# A two-helix minibinder against a Streptomyces N-acetyltransferase

This site on a Streptomyces N-acetyltransferase poses a problem of mixed chemistry. Valine and leucine side chains lie along its strands among acidic residues, with arginines and loops around them. A binder has to cover nonpolar surface while accommodating the charges beside it. All structures and binding effects described here are computed, not measured.

Target sequence: MESQGDGYTPVCTESAEVRSATKSDLPQVVALDIAAYGGEAYSPHVLRQLLDVHGEGVLVLEGREGFEDGDGPGALLGYVLVANSSRTQVSWVLDLVVDKRYQGLGFGRRLLSAAVRRAERDGVHAVRVTVEPGNRTAVGLYRSLDFVVEADDPDYFGPGERRLVMTRLATRYPMR

Starting binder, 68 residues: SDEDEQELADLRDLLRLFKKFVKKLQRELDELKEDGGDDDDIEEVEERIADNRKMIREINRRIAEILA

This is the structural model for those sequences.
């Protein structure tokens, strides 16, 4: 028995692919969001509208041929939502979810990188996210992709709803 | 151009926000050091200050490039 074989992770990162979401992904995206947030998840109606409005900014991570863990090929392992604002040329990461069974494998970073590249291709000047200060894993992930804390707001969503606002400068566009 | 003006406006707004936050962080650091704060807390604030100063330098560099 090879030692690498005993150390096999059932999830090979090369057997998962980031792609744009489609309408048929909605049931699995809803399930991912509920598993992550419970009663604070986006409703299916809100998620459908976000897909219609921000379609190219909704990306999913899908298990492909050779994916042998969990629900097999075609299963969504996570998703990310980035929304652009034309008024300020700033985009926001509104949601980033990885199935808890697959956390710690770099999938969050892959989703976030793809979302940032998509937003930058659209010409935004910065990408923002909010995050709870105590979520050290998420803060570390954002820092690793050059997000920097811009503000620490004790009441971002209302009294006691403390959030960090973290910001990454976009890659500079080609000359116009 | 209008695109350059919009980019400058966005960069200047970000610069103001990061400069404001650095001032807040420096005050927090000074208080932690005076009050014998936990070393881990001090280190975290120092890291945020360093990150913010790097961001401020980058924003200034981009503003200078646009104005050149």
């Amino acid at each position: 028995m090879e030692s690498q074989g005993d150390g096999y992770t059932p999830v090979c990162t090369e057997s998962a692919e980031v792609r744009s979401a489609t309408k048929s992904d909605l049931p699995q995206v809803v399930a991912l969001d509920i598993a992550a947030y419970g009663g604070e998840a986006y409703s299916p109606h809100v998620l459908r509208q976000l897909l219609d409005v921000h379609g190219e900014g909704v990306l999913v991570l899908e298990g492909r041929e050779g994916f042998e863990d969990g629900d097999g090929p075609g299963a969504l392992l996570g998703y990310v939502l980035v929304a652009n604002s034309s008024r300020t040329q700033v985009s926001w990461v509104l949601d980033l979810v990885v199935d808890k069974r697959y956390q710690g494998l770099g999938f969050g970073r892959r989703l976030l990188s793809a979302a940032v590249r998509r937003a930058e291709r659209d010409g935004v000047h910065a990408v923002r996210v909010t995050v709870e200060p105590g979520n050290r894993t998420a803060v570390g992930l954002y820092r690793s992709l050059d997000f920097v804390v811009e503000a620490d707001d004790p009441d971002y969503f209302g009294p006691g709803e403390r959030r960090l606002v973290m910001t990454r400068l976009a890659t500079r566009y080609p000359m116009r | 151009s209008d695109e350059d003006e919009q980019e400058l406006a966005d960069l200047r707004d970000l610069l103001r926000l990061f400069k404001k936050f650095v001032k807040k962080l420096q005050r927090e650091l000074d208080e932690l050091k005076e009050d014998g704060g936990d070393d881990d807390d001090i280190e975290e604030v120092e890291e945020r200050i360093a990150d913010n100063r790097k961001m401020i330098r980058e924003i200034n560099r981009r503003i200078a490039e646009i104005l050149a």

In the starting model, binder Phe18 and Phe21 on helix 1 lie along the target stretch from Val148 to Asp152. On helix 2, binder Met55 covers target Val148 and Leu169, while binder Glu47 and Asp51 pair with target Arg143. Each candidate is compared with the parent sequence, the best design so far, and every replacement is in the binder.

## The strand edge and its charged flanks

The first candidate has isoleucine in place of Lys24 and arginine in place of Glu44. The computed binding call against the target is a large loss. Lys24 donates a hydrogen bond to the backbone of target Asp152, which an isoleucine side chain cannot do. Arg44 finds target Asp146 and the backbone of target Arg143, but the binder now sits in a different pose, and neither replacement can be blamed alone.

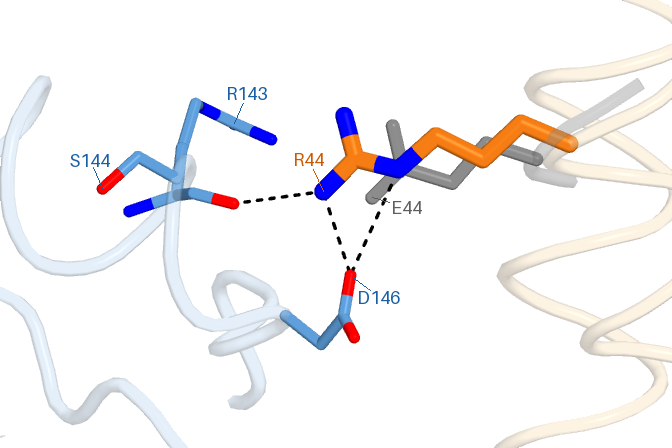
Arginine (orange) in place of Glu44 (gray) near target Arg143, Ser144 and Asp146 (blue), with the old binder laid onto the new pose. Here and below, any dashes link polar atoms that lie close in one sampled model; a bond that most other predictions lack is treated as absent in the text.

With lysine in place of Phe21 and phenylalanine in place of Glu65, the predicted hold on the target loosens sharply. The model no longer places the binder reliably. In the parent sequence, Phe21 lies across target Val149 through Asp152 and Glu65 forms a salt bridge with target Arg172, so the pair plausibly removes support at both ends of the site.

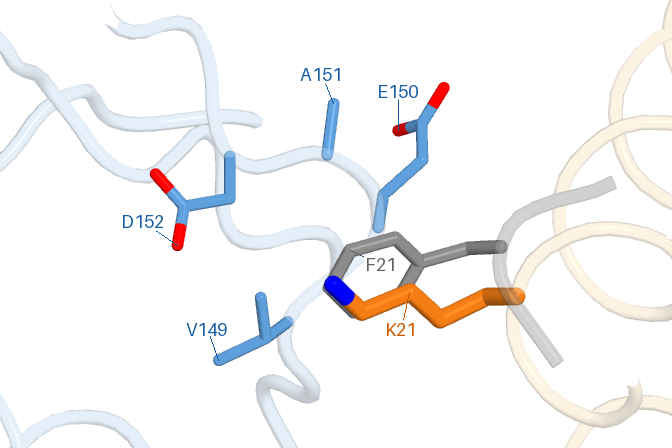
Lysine in place of Phe21, with target Val149, Glu150, Ala151 and Asp152.

The binder bearing aspartate in place of Glu47 is predicted to perform like the parent sequence. The shorter acid loses its salt bridge to target Arg143, which seems dispensable, perhaps because binder Asp51 also pairs with that arginine. The starting design remains the parent.

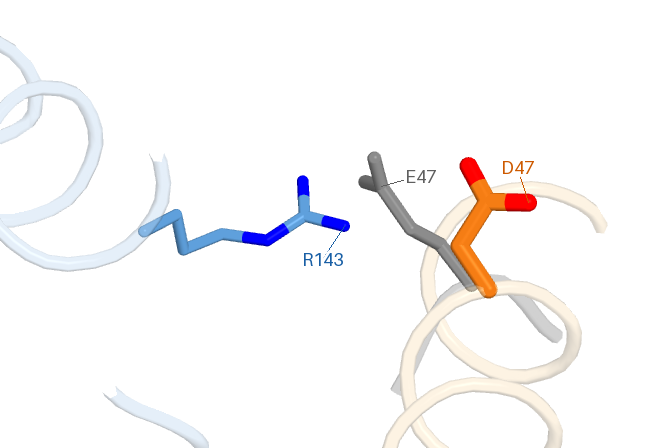
Aspartate in place of Glu47, with target Arg143.

## The His125 loop and the central strands

For tyrosine in place of Glu7 and asparagine in place of Glu44, the predicted binding call is a gain. Tyr7 gives up a salt bridge to target Arg172 and rests against both that arginine and target His125, side chains whose flat faces suit an aromatic ring. Asn44 has no lasting contact, and binder Arg48 newly meets target Leu164. The contacts point to the tyrosine, though it is not isolated here. Both replacements enter the parent sequence.

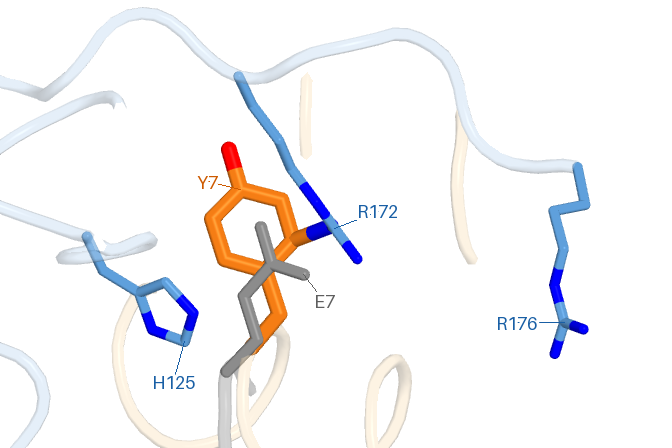
Tyrosine in place of Glu7, with target His125, Arg172 and Arg176.

With valine in place of Leu14 and leucine in place of Asp51, the modelled hold loosens greatly. No dependable pose emerges. In the parent, Leu14 only grazes the target, whereas Asp51 pairs with target Arg143 and touches target Val148. Removing that acid may be costly, though valine is also a poorer helix former than leucine.

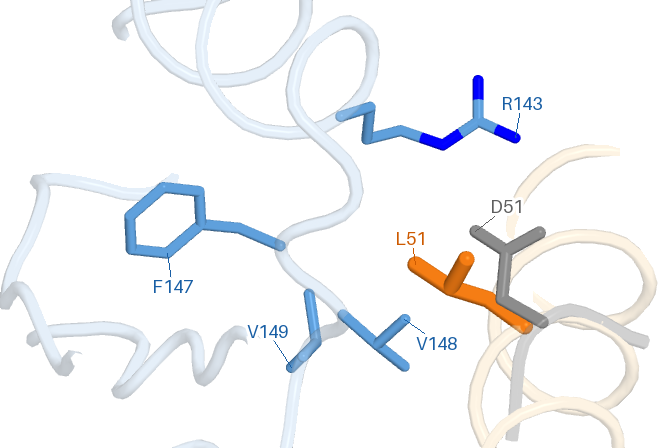
Leucine in place of Asp51, overlaid on the parent's pose, with target Arg143, Phe147, Val148 and Val149.

The candidate with valine in place of Arg48 performs about like its parent in the prediction. Arginine lies against target Val149 and Leu164 and pairs with target Asp152, but also sits near the like charge of target Arg162. Valine merely brushes target Val149, so relief from repulsion may offset the lost contacts. Arg48 stays.

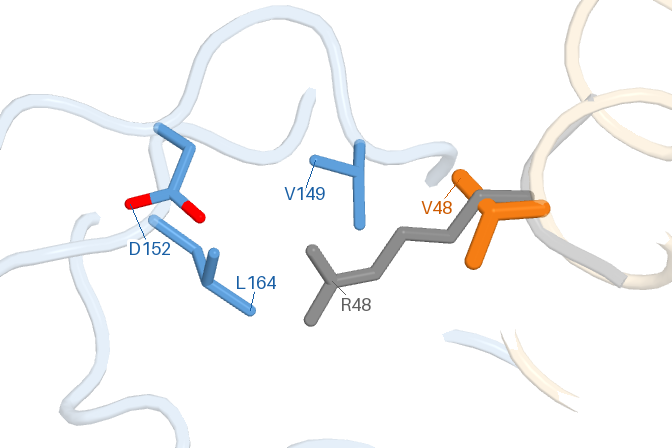
Valine in place of Arg48, with target Val149, Asp152 and Leu164.

Aspartate in place of Tyr7, alanine in place of Leu17 and tyrosine in place of Phe18 draw a computed call of a large loss. The binder's placement becomes uncertain, leaving only the old contacts as a guide. The candidate gives up the ring beside target His125, trims the leucine against target Glu150, and adds a hydroxyl to the ring over target Val148 and Glu150. Any of these could contribute.

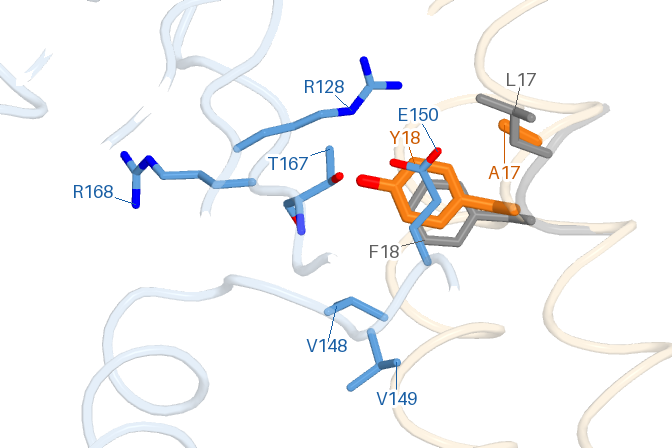
Tyrosine in place of Phe18 and alanine in place of Leu17, overlaid on the parent's pose, with target Val148, Glu150 and Thr167.

With serine alone in place of Tyr7, the predicted hold loosens. Serine makes a hydrogen bond to target His125 but does not reproduce the ring's packing on target His125 and Arg172. Binder Asp10 also trades its bond to that histidine for one to the backbone of target Gln89. Broad contact seems to serve position 7 better than a small polar group, and Tyr7 stays.

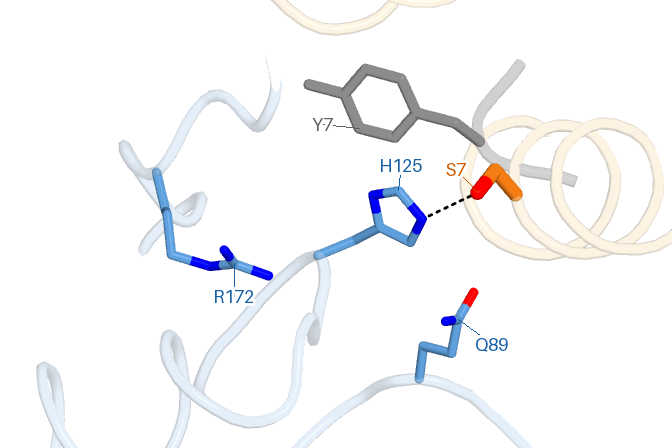
Serine in place of Tyr7, with target Gln89, His125 and Arg172.

## The Val148 and Leu169 patch

The binder bearing alanine in place of Asn52 is predicted to outperform the parent sequence. Asparagine's hydrogen bond to the backbone of target Val149 disappears, alanine hardly reaches target Val148, and some neighboring packing is lost. The contacts do not explain the gain, although alanine's preference for helices might. Ala52 is carried forward.

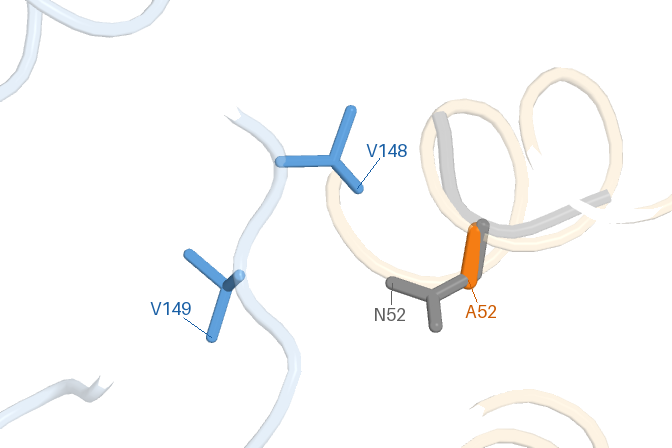
Alanine in place of Asn52, with target Val148 and Val149.

The modelled binding call for valine in place of Phe18 and serine in place of Glu47 is a large loss. Valine loses the ring's contact with target Val148 and Glu150, while serine keeps a hydrogen bond to target Arg143 where there was a salt bridge. Since the Asp47 candidate tolerates losing that bridge, the missing ring is the likelier cause.

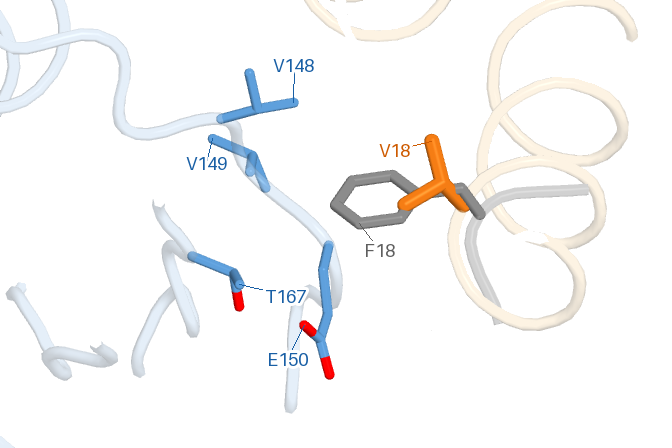
Valine in place of Phe18, with target Val148, Val149, Glu150 and Thr167.

With tryptophan in place of Leu14, phenylalanine in place of Met55 and alanine in place of Ile59, the computed hold loosens severely. Trp14 presses on target His125, Ala126 and Leu169, Phe55 keeps methionine's partners, and Ala59 nearly loses target Leu169. Farther along, binder Phe21 comes off target Val149 and Ala151. Added bulk in the middle may keep the helices from seating along the strand.

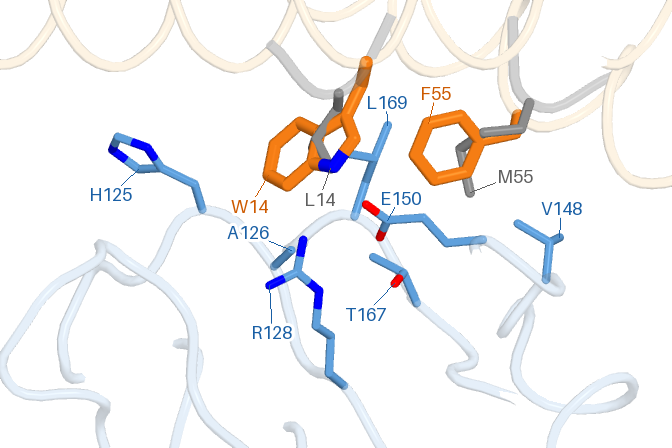
Tryptophan in place of Leu14 and phenylalanine in place of Met55, with target His125, Ala126, Val148 and Leu169.

## The loops, the C-terminal tail and Asp152

A binder with leucine in place of Asp4, phenylalanine in place of Asp10 and lysine in place of Leu25 outperforms the parent sequence in the prediction. Leu4 exchanges a salt bridge to target Arg172 for packing along target Pro174, Met175 and Arg176. Phe10 loses a hydrogen bond to target His125 but spans target His125, Ala126 and Leu169. Lys25 pairs with target Asp152, where leucine had no stable contact.

The pose shifts, moving binder Tyr7 from target Arg172 onto target Tyr173 and Pro174. Nonpolar side chains appear to suit these loops, but the credit cannot be divided. All three replacements join the parent sequence.

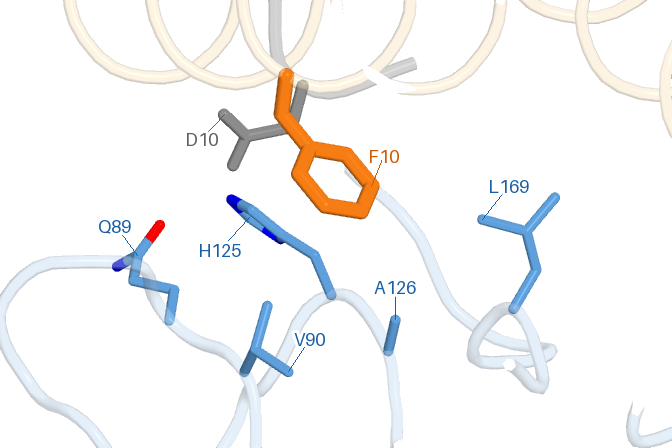
Phenylalanine in place of Asp10, with target Val90, His125, Ala126 and Leu169.

For tyrosine in place of Phe10 and glutamine in place of Arg62, the predicted call is a large loss. Tyr10 touches target Val90 instead of target Leu169. Gln62 gives up arginine's packing on target Leu169 and Tyr173 and its hydrogen bond to the backbone of target Ala170. Both replacements withdraw from the same leucine, which may explain the decline even though binder Leu11 now reaches it.

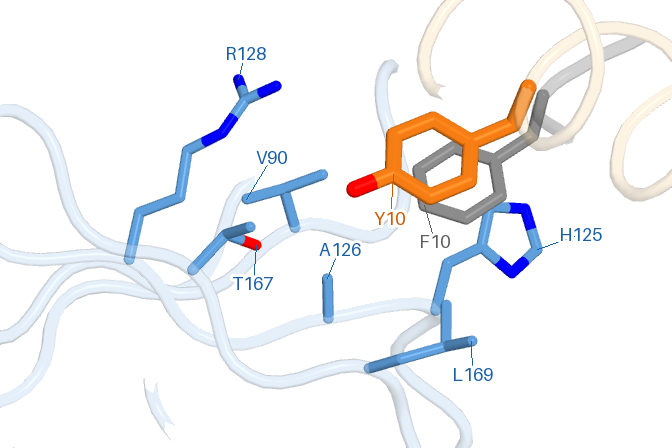
Tyrosine in place of Phe10, with target Val90, His125, Ala126 and Leu169.

With phenylalanine in place of Leu11 and arginine in place of Lys25, the hold is expected to loosen. Phe11 makes fuller contact with target Leu169, but Arg25 loses the salt bridge to target Asp152, and binder Leu4 leaves target Pro174 and Arg176. Conserving a charge does not necessarily conserve its pairing.

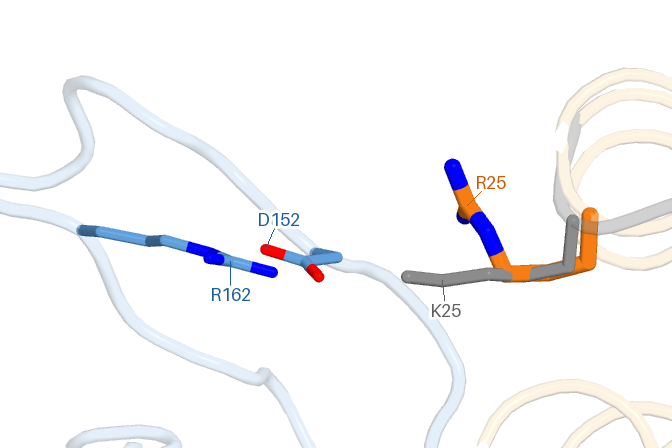
Arginine in place of Lys25, with target Asp152 and Arg162.

## Around Val149

The candidate with threonine in place of Phe21 and glutamine in place of Arg48 is computed to perform like the parent sequence. Thr21 covers less of the strand but adds a hydrogen bond to the backbone of target Glu150. Gln48 still touches target Val149 without placing a charge near target Arg162. These exchanges may balance, and neither replacement is kept.

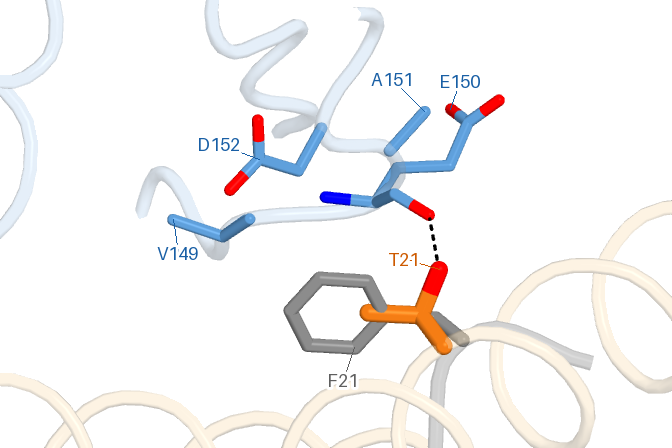
Threonine in place of Phe21, with target Val149, Glu150, Ala151 and Asp152.

The predicted binding call for lysine in place of Arg48 is essentially no change. Lysine retains contact with target Val149 while losing both the packing on target Leu164 and the close approach to target Arg162. The position appears tolerant, and the parent sequence stands.

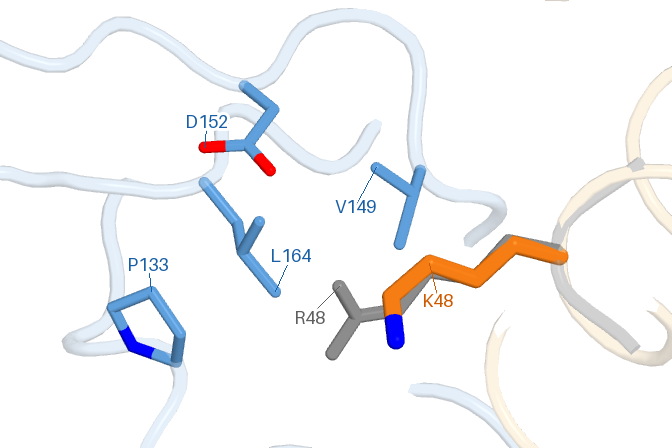
Lysine in place of Arg48, with target Pro133, Val149, Asp152 and Leu164.

## The whole interface

The best design overall: SDELEQYLAFLRDLLRLFKKFVKKKQRELDELKEDGGDDDDIENVEERIADARKMIREINRRIAEILA

It carries Leu4, Tyr7, Phe10, Lys25, Asn44 and Ala52. Its predicted binding is far better than that of the starting design, and its interface is modelled with confidence.

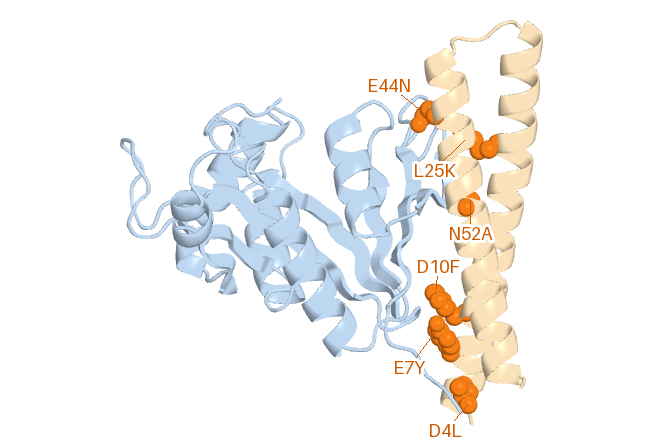
The final complex, with the target pale blue, the binder pale orange, and side chains that differ from the start as orange spheres.

The predictions favor a broad nonpolar and aromatic face on helix 1: binder Leu4 along the target's tail, Tyr7 and Phe10 around target His125, and Phe18 over target Val148 and Glu150. Of these, only Tyr7 is tested alone. On helix 2, the favored design keeps Met55 and Arg62 against target Leu169 and has alanine rather than asparagine at position 52. It also pairs binder Lys25 with target Asp152 and binder Asp51 with target Arg143.

Binder position 48 accepts varied side chains, position 47 tolerates a shorter acid, and position 21 tolerates threonine, at least alongside Gln48. The predictions disfavor serine at position 7. On the less certain evidence of combined replacements, they also argue against shrinking Phe18, adding hydroxyls to Phe10 or Phe18, putting lysine at position 21, removing the charge of Asp51 or Arg62, and crowding positions 11, 14 and 55 with aromatic rings.